Side-chain substitutions in a minibinder against a Clp ATPase C-terminal domain-containing protein

The target is a Clp ATPase C-terminal domain-containing protein from Pentapetalae.

Target sequence: MNRIDEYIVFQPLDLKAISKIVEFQMGRVKKMLEQKKMNLEYTKEALDLLAQLGFDPNNGARPVKRVIQEIVKKEISLKLLKGEFAEEDTILLDVDQTNNKLVIKKLEIDNAQVEEMVA

Starting binder sequence: SPEARREAAFLKGVLEALEKDLTNEQLSSLINEFLDFYKEKSAKKGLEELYEEFKRKIRSIEKEIKENPEKRKKLLKKLVNAMIRLVIRVRNN

Co-folded model of the target and the binder:
Amino acid sequence: MNRIDEYIVFQPLDLKAISKIVEFQMGRVKKMLEQKKMNLEYTKEALDLLAQLGFDPNNGARPVKRVIQEIVKKEISLKLLKGEFAEEDTILLDVDQTNNKLVIKKLEIDNAQVEEMVA
Amino acid sequence: SPEARREAAFLKGVLEALEKDLTNEQLSSLINEFLDFYKEKSAKKGLEELYEEFKRKIRSIEKEIKENPEKRKKLLKKLVNAMIRLVIRVRNN
């Protein structure tokens, strides 16, 4: 560790800045899936939870990329291998509000699902 | 919230209508109603560019439905998917 010339003092990032980094990284994931002819959408709650999980008071937004890789990309890859998605399907990243956990599901289009989504 | 309930009722009505055997004219009318509703909501949030992007996608799918009656069921699924993606994007902001 360089003590003087290489020491960089980072100011703590606020949650707003981290949320923008999350949006940028998730946008890249979305484009990657679009190249495979799949759509990705995510709720505001999912982005907010990702920002919370990727924020470290001592390291700022450094963990954001790792969190997205481990929680989002890995899980989507596992579901793809299991055949849970087909071309033109939309993958939805949401939050299970009861357990405060990210969930990855296939966007299903029926009246009950629409009511849950907007309620 | 009363606004969320109104939106849910509107979307339920749109989805129920899309399950019926609509003529191309009825389909266009229903799509116009959906787009008009979300044009207003998008404008209130400053999301005009996002709205126009999805409008183009939805219109493109509408054209495909009219040109490919043998694929209508599959293309209607694609249409509803695009509609719900707009709903999610507008709600997120």

All structures and binding changes described here are computed predictions, and none is measured.

The Glu19Lys/Asp36Ser/Asn81Val variant is predicted to bind better than the starting design and becomes the current lead. Binder positions 19 and 36 make no lasting target contact. Position 81 trades a hydrogen bond to target Thr90 for nonpolar packing on target Leu107, and binder Arg89 gains a salt bridge to target Glu41. Valine plausibly suits its leucine neighbour, although its contribution is not isolated.

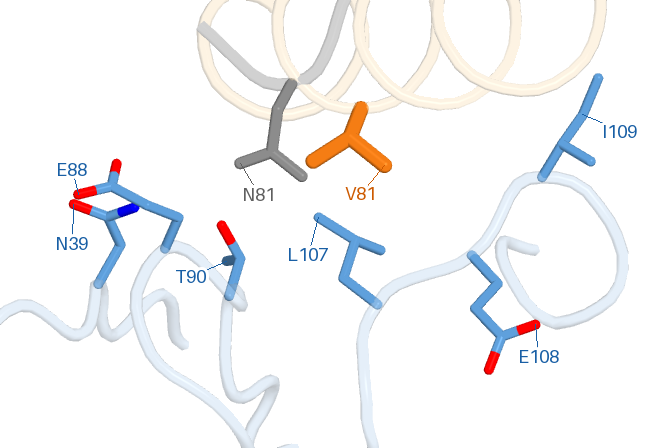
Asn81Val near target Thr90, Leu107 and Ile109, with the old side chain gray, the new one orange and target residues blue. The close-ups each come from a single predicted structure, whose polar contacts are dashed; the text counts only contacts that most of the models share.

Val80Gly/Val90Glu likely makes a much tighter binder, and both substitutions are carried forward. Binder position 90 stays clear of the target, while Gly80 only grazes target Ile109, against which the valine rested. Binder Leu11 now reaches target Ile109 and Met117, as some other contacts lapse. Removing the valine may let the target settle differently between the binder's first and fourth helices.

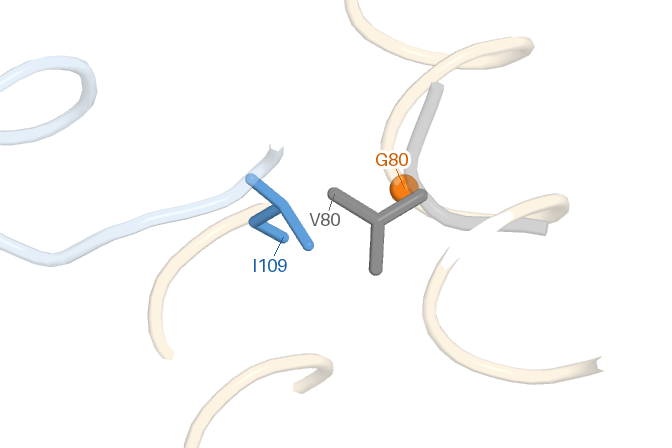
Val80Gly beside target Ile109.

When Arg85His/Val87Tyr is modelled, the complex is strongly destabilized relative to the current lead. In the binder's fourth helix, Arg85 lies against target Asn39 and Thr90 and pairs with Glu41, while Val87 touches target Met117. The variant has no reliable pose, but shorter, mostly neutral histidine would be a poor replacement in that salt bridge.

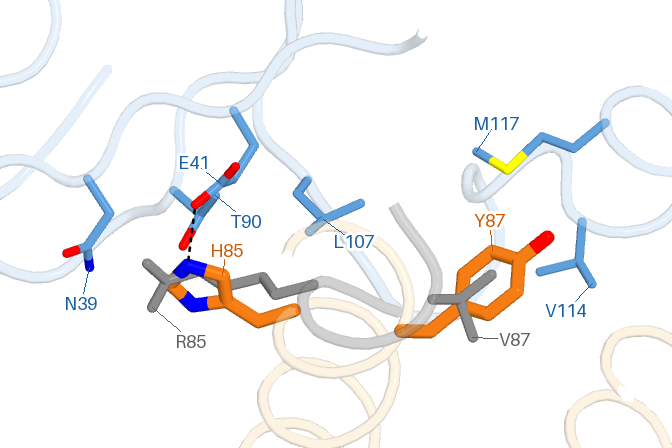
Arg85His/Val87Tyr with target Asn39, Glu41, Thr90 and Met117.

Arg91Tyr is classed as strongly affinity-reducing by the prediction, and no dependable pose emerges. Binder Arg91 only brushes target Lys44 and Met117 in the current lead, so its contacts do not explain so large a loss.

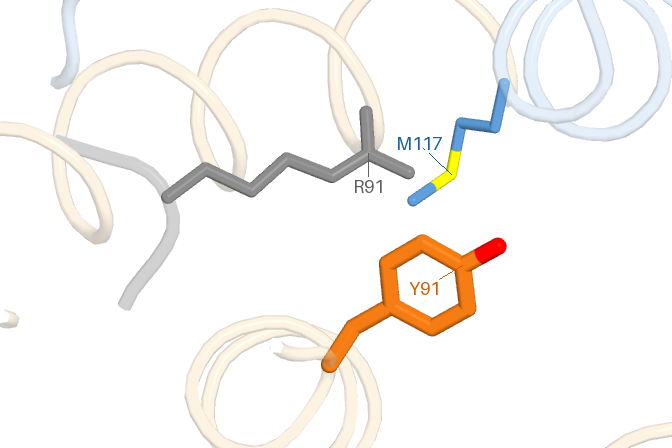
Arg91Tyr near target Met117, with the variant laid onto the earlier design's pose.

If Ala8Lys were made, binding would probably be compromised. Binder Ala8, in the first helix, lightly touches target Val114 and Val118, whereas lysine packs against target Glu115 and Val118 and forms a salt bridge with the glutamate. These apparent gains leave the decline unexplained, and alanine is retained.

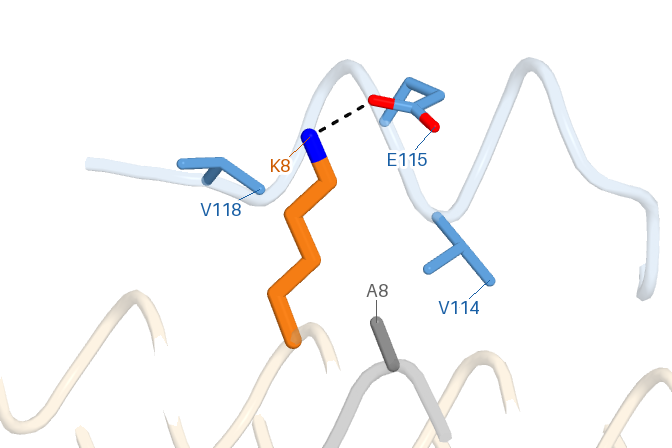
Ala8Lys with target Val114, Glu115 and Val118.

The expected effect of Ser1Glu/Leu11Trp on affinity is severely detrimental. Binder position 1 has no steady contact either way. Trp11 keeps the leucine's contacts with target Val114 and Met117 but loses Ile109. Binder Val14 also leaves target Ile109, and binder Leu15 leaves target Asp110 and Asn111, suggesting that the large ring pushes the first helix away.

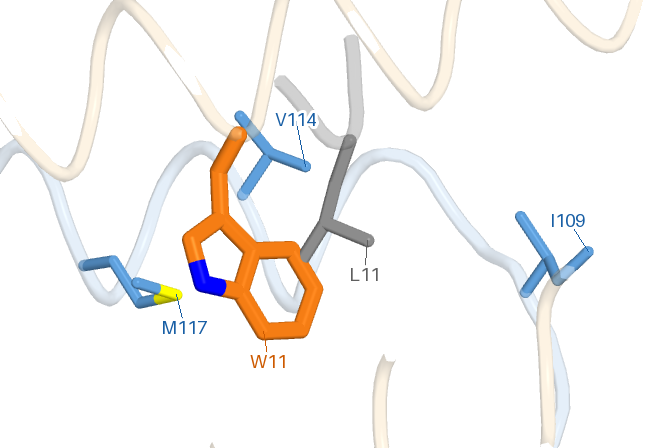
Leu11Trp with target Ile109, Val114 and Met117.

The Ala4Trp/Arg5Glu/Arg91Trp variant is predicted to bind far worse and is dropped. The original binder residues only skim the target, Ala4 at Met117 and Val118, Arg5 at Val118, and Arg91 at Lys44 and Met117. With no trustworthy pose the cause is uncertain, though the result echoes the earlier aromatic replacement of Arg91.

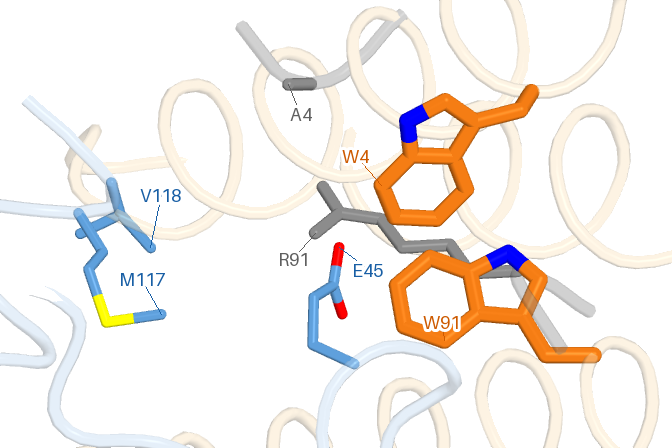
Arg91Trp and Ala4Trp with target Glu45, Met117 and Val118.

Ala4Leu/Glu7Asp/Ile88Pro likely makes a much looser binder, and it cannot be placed reliably on the target. Binder Ala4 and Glu7 make only glancing contacts around target Met117, while binder Ile88 rests on target Glu41. Proline lacks the amide hydrogen that a helix needs, so distortion of the fourth helix is a reasonable suspect.

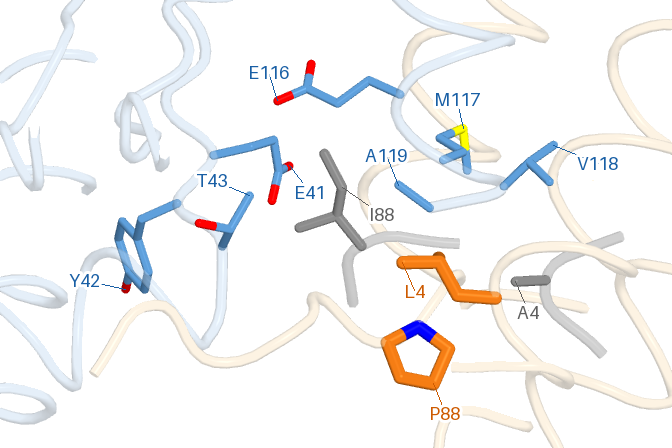
Ile88Pro and Ala4Leu near target Glu41, Met117 and Val118, with the variant laid onto the earlier design's pose.

Modelling Leu18Ile/Arg85Gln/Asn92Asp gives a greatly destabilized complex. Binder position 18 grazes target Ile109 before and after. Gln85 hydrogen-bonds to target Glu41 but gives up the salt bridge and the contact with target Asn39. Asp92 keeps the asparagine's bond to the backbone of target Lys44 but loses that to Tyr42. Both losses may matter, and as with histidine, removing the charge at position 85 accompanies a steep decline.

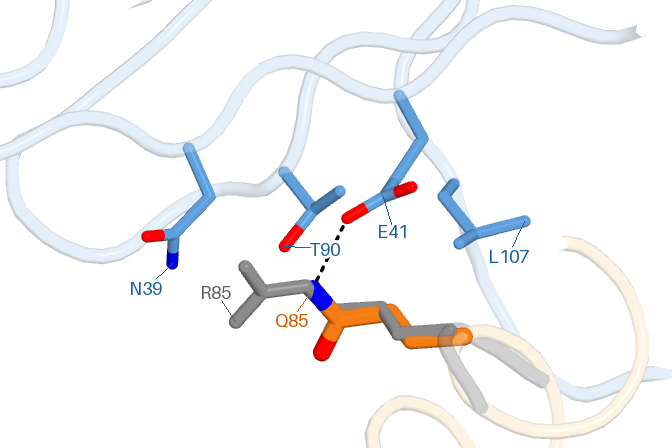
Arg85Gln with target Asn39, Glu41 and Thr90.

The prediction classes Ile84Met as affinity-enhancing, and this variant becomes the current lead. Binder Ile84 packs against target Leu107 and Ile109, and methionine extends the contact to Glu108 and Met117. Binder Lys77 and Ile88 gain contacts with target Ile109 and Leu107 respectively, while binder Val14 loses its packing on Ile109. A longer, flexible nonpolar chain seems to fill this largely hydrophobic site more completely.

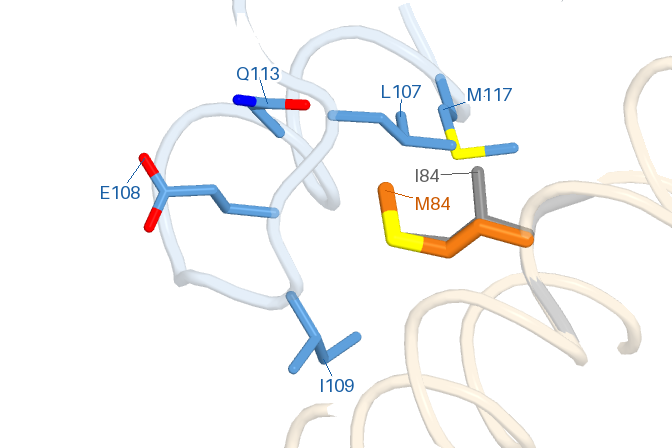
Ile84Met with target Leu107, Glu108, Ile109 and Met117.

With Ala4Thr, binding would probably be about unchanged. Threonine turns the binder's light touch on target Val118 into firmer packing, but this peripheral contact appears to add little, and the current lead keeps alanine.

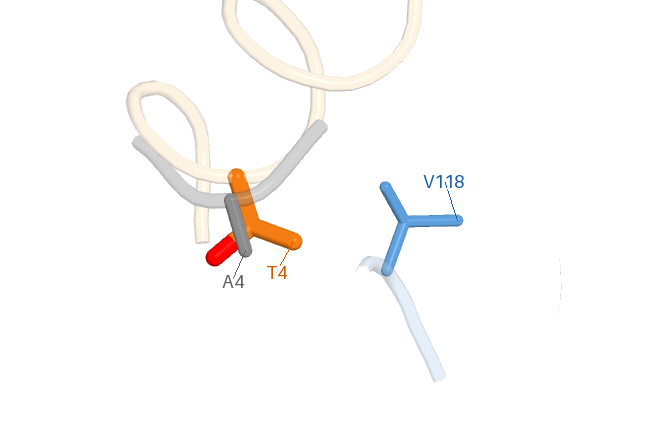
Ala4Thr beside target Val118.

The predicted effect of Met84Arg/Asn92Ile on affinity is highly detrimental. Binder Arg84 hydrogen-bonds to the backbone of target Glu108, Ile109 and Asn111 but abandons Met117, and binder Leu11 loses target Ile109 and Met117. Ile92 packs around target Tyr42 and Lys44 without the asparagine's backbone bonds. Charge in a nonpolar site and a nonpolar group at a polar one could each be costly.

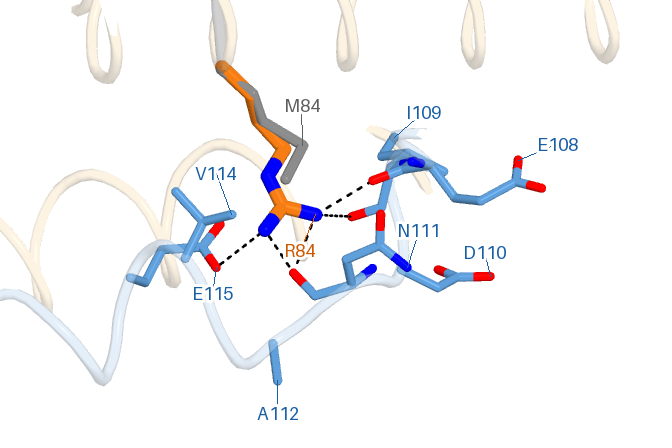
Met84Arg with target Glu108, Ile109 and Asn111.

The Leu11Ser/Leu15Ile/Arg91Tyr variant is expected to bind much worse. Binder Ser11 barely reaches target Val114, losing the leucine's hydrophobic packing, and Ile15 keeps target Ile109 but not Asp110, Asn111 or Val114. Tyr91 lies against target Lys44, Met117 and Val118, without the bond to the Met117 backbone that arginine makes in the current lead. Since Arg91Tyr was unfavourable alone, the cost of replacing the leucines remains uncertain.

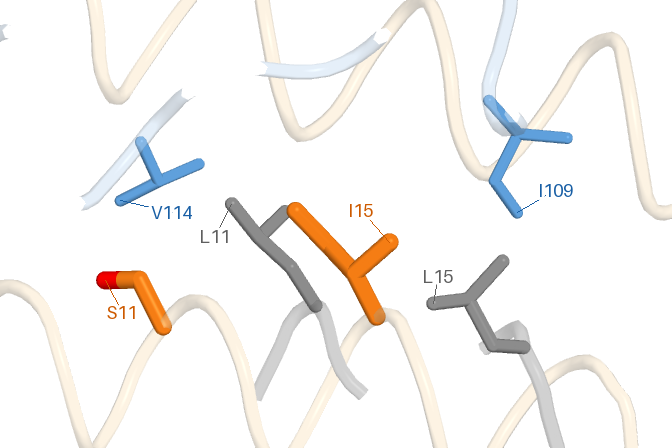
Leu15Ile and Leu11Ser with target Ile109 and Val114, with the old binder laid onto the new pose.

Val14Trp/Ile88Arg/Arg89Gln likely loosens binding greatly, and it yields no credible pose. In the current lead, binder Val14 grazes target Ile109, Ile88 packs on target Glu41 and Leu107, and Arg89 pairs with Glu41 despite the like charge of target Lys30 nearby. Losing that pairing or placing a charge beside Leu107 might account for the result.

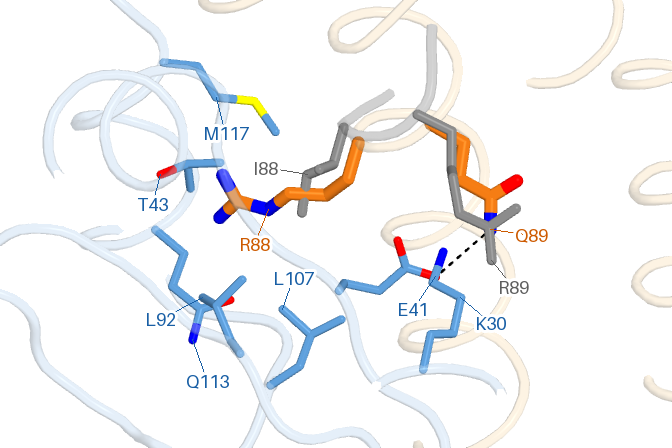
Ile88Arg and Arg89Gln with target Lys30, Glu41 and Leu107.

When Lys12Asn/Val87Tyr/Arg91Val is modelled, the complex is sharply destabilized. Binder Asn12 still touches target Val114 but loses the lysine's salt bridge to Glu115. Tyr87 adds target Val114 to the valine's contact with Met117, while Val91 makes no lasting contact. Binder Leu11 also loses target Ile109 and Met117, perhaps through crowding by the tyrosine, although the effects cannot be separated.

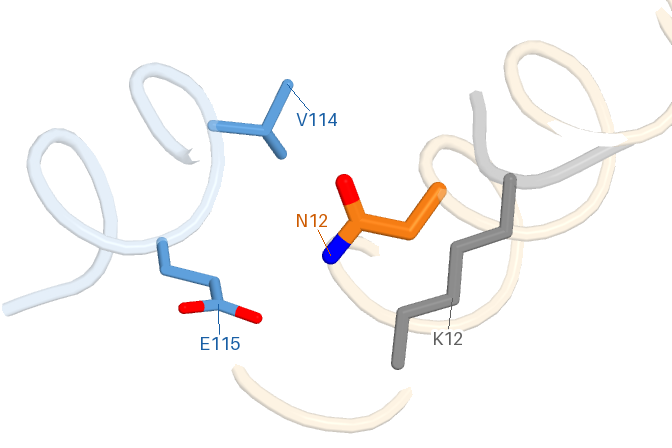
Lys12Asn with target Val114 and Glu115.

Val81Arg is predicted to be strongly affinity-reducing. Binder Val81 packs against target Leu107 and Glu108, whereas arginine only skims them and Ile109, forming no salt bridge. Binder Ile88 also loses its packing on target Glu41. Together with the earlier replacement of asparagine, this suggests that position 81 prefers a compact nonpolar side chain.

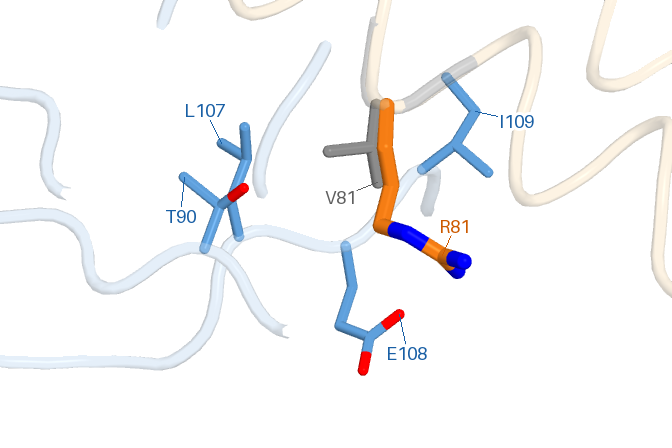
Val81Arg with target Leu107, Glu108 and Ile109.

The best design overall carries Glu19Lys/Asp36Ser/Val80Gly/Asn81Val/Ile84Met/Val90Glu. It is predicted to bind far better than the starting design, with a confidently modelled interface.

Final binder sequence: SPEARREAAFLKGVLEALKKDLTNEQLSSLINEFLSFYKEKSAKKGLEELYEEFKRKIRSIEKEIKENPEKRKKLLKKLGVAMMRLVIRERNN

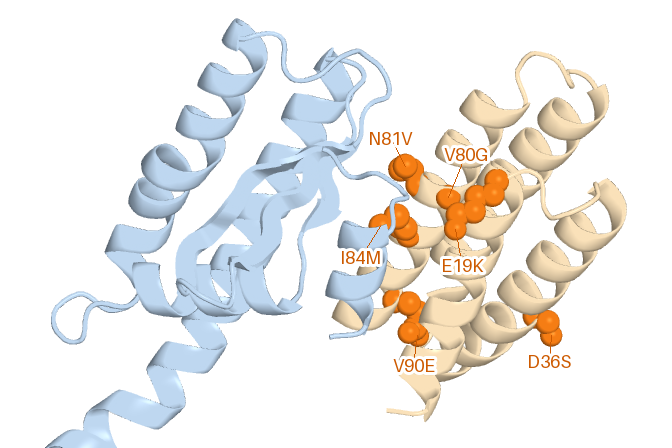
The whole final complex, with the target pale blue, the binder pale orange and side chains that differ from the start as orange spheres.

The predictions favour a binder whose first and fourth helices cover target Leu107, Ile109, Val114 and Met117 with well-fitted nonpolar side chains. These are leucines at binder positions 11 and 15, valines at 81 and 87, methionine at 84 and isoleucine at 88, with glycine at 80 possibly making room. Around them, the favoured design pairs binder Arg85 and Arg89 with target Glu41, and binder Lys12 with target Glu115. Binder Asn92 bonds to the backbone of target Tyr42 and Lys44, and binder Arg91 to that of target Met117.

Single substitutions support Met84, Val81, Arg91 and Ala8 most directly, while the other preferences rest on contacts and combined changes. The predictions argue against lysine at binder position 8, arginine at 81 and tyrosine at 91. More tentatively, they disfavour large rings at 11 and 87, charge at 84 and 88, proline in the fourth helix, and loss of the polar groups at 85 and 92 that pair with the target's side chains or backbone.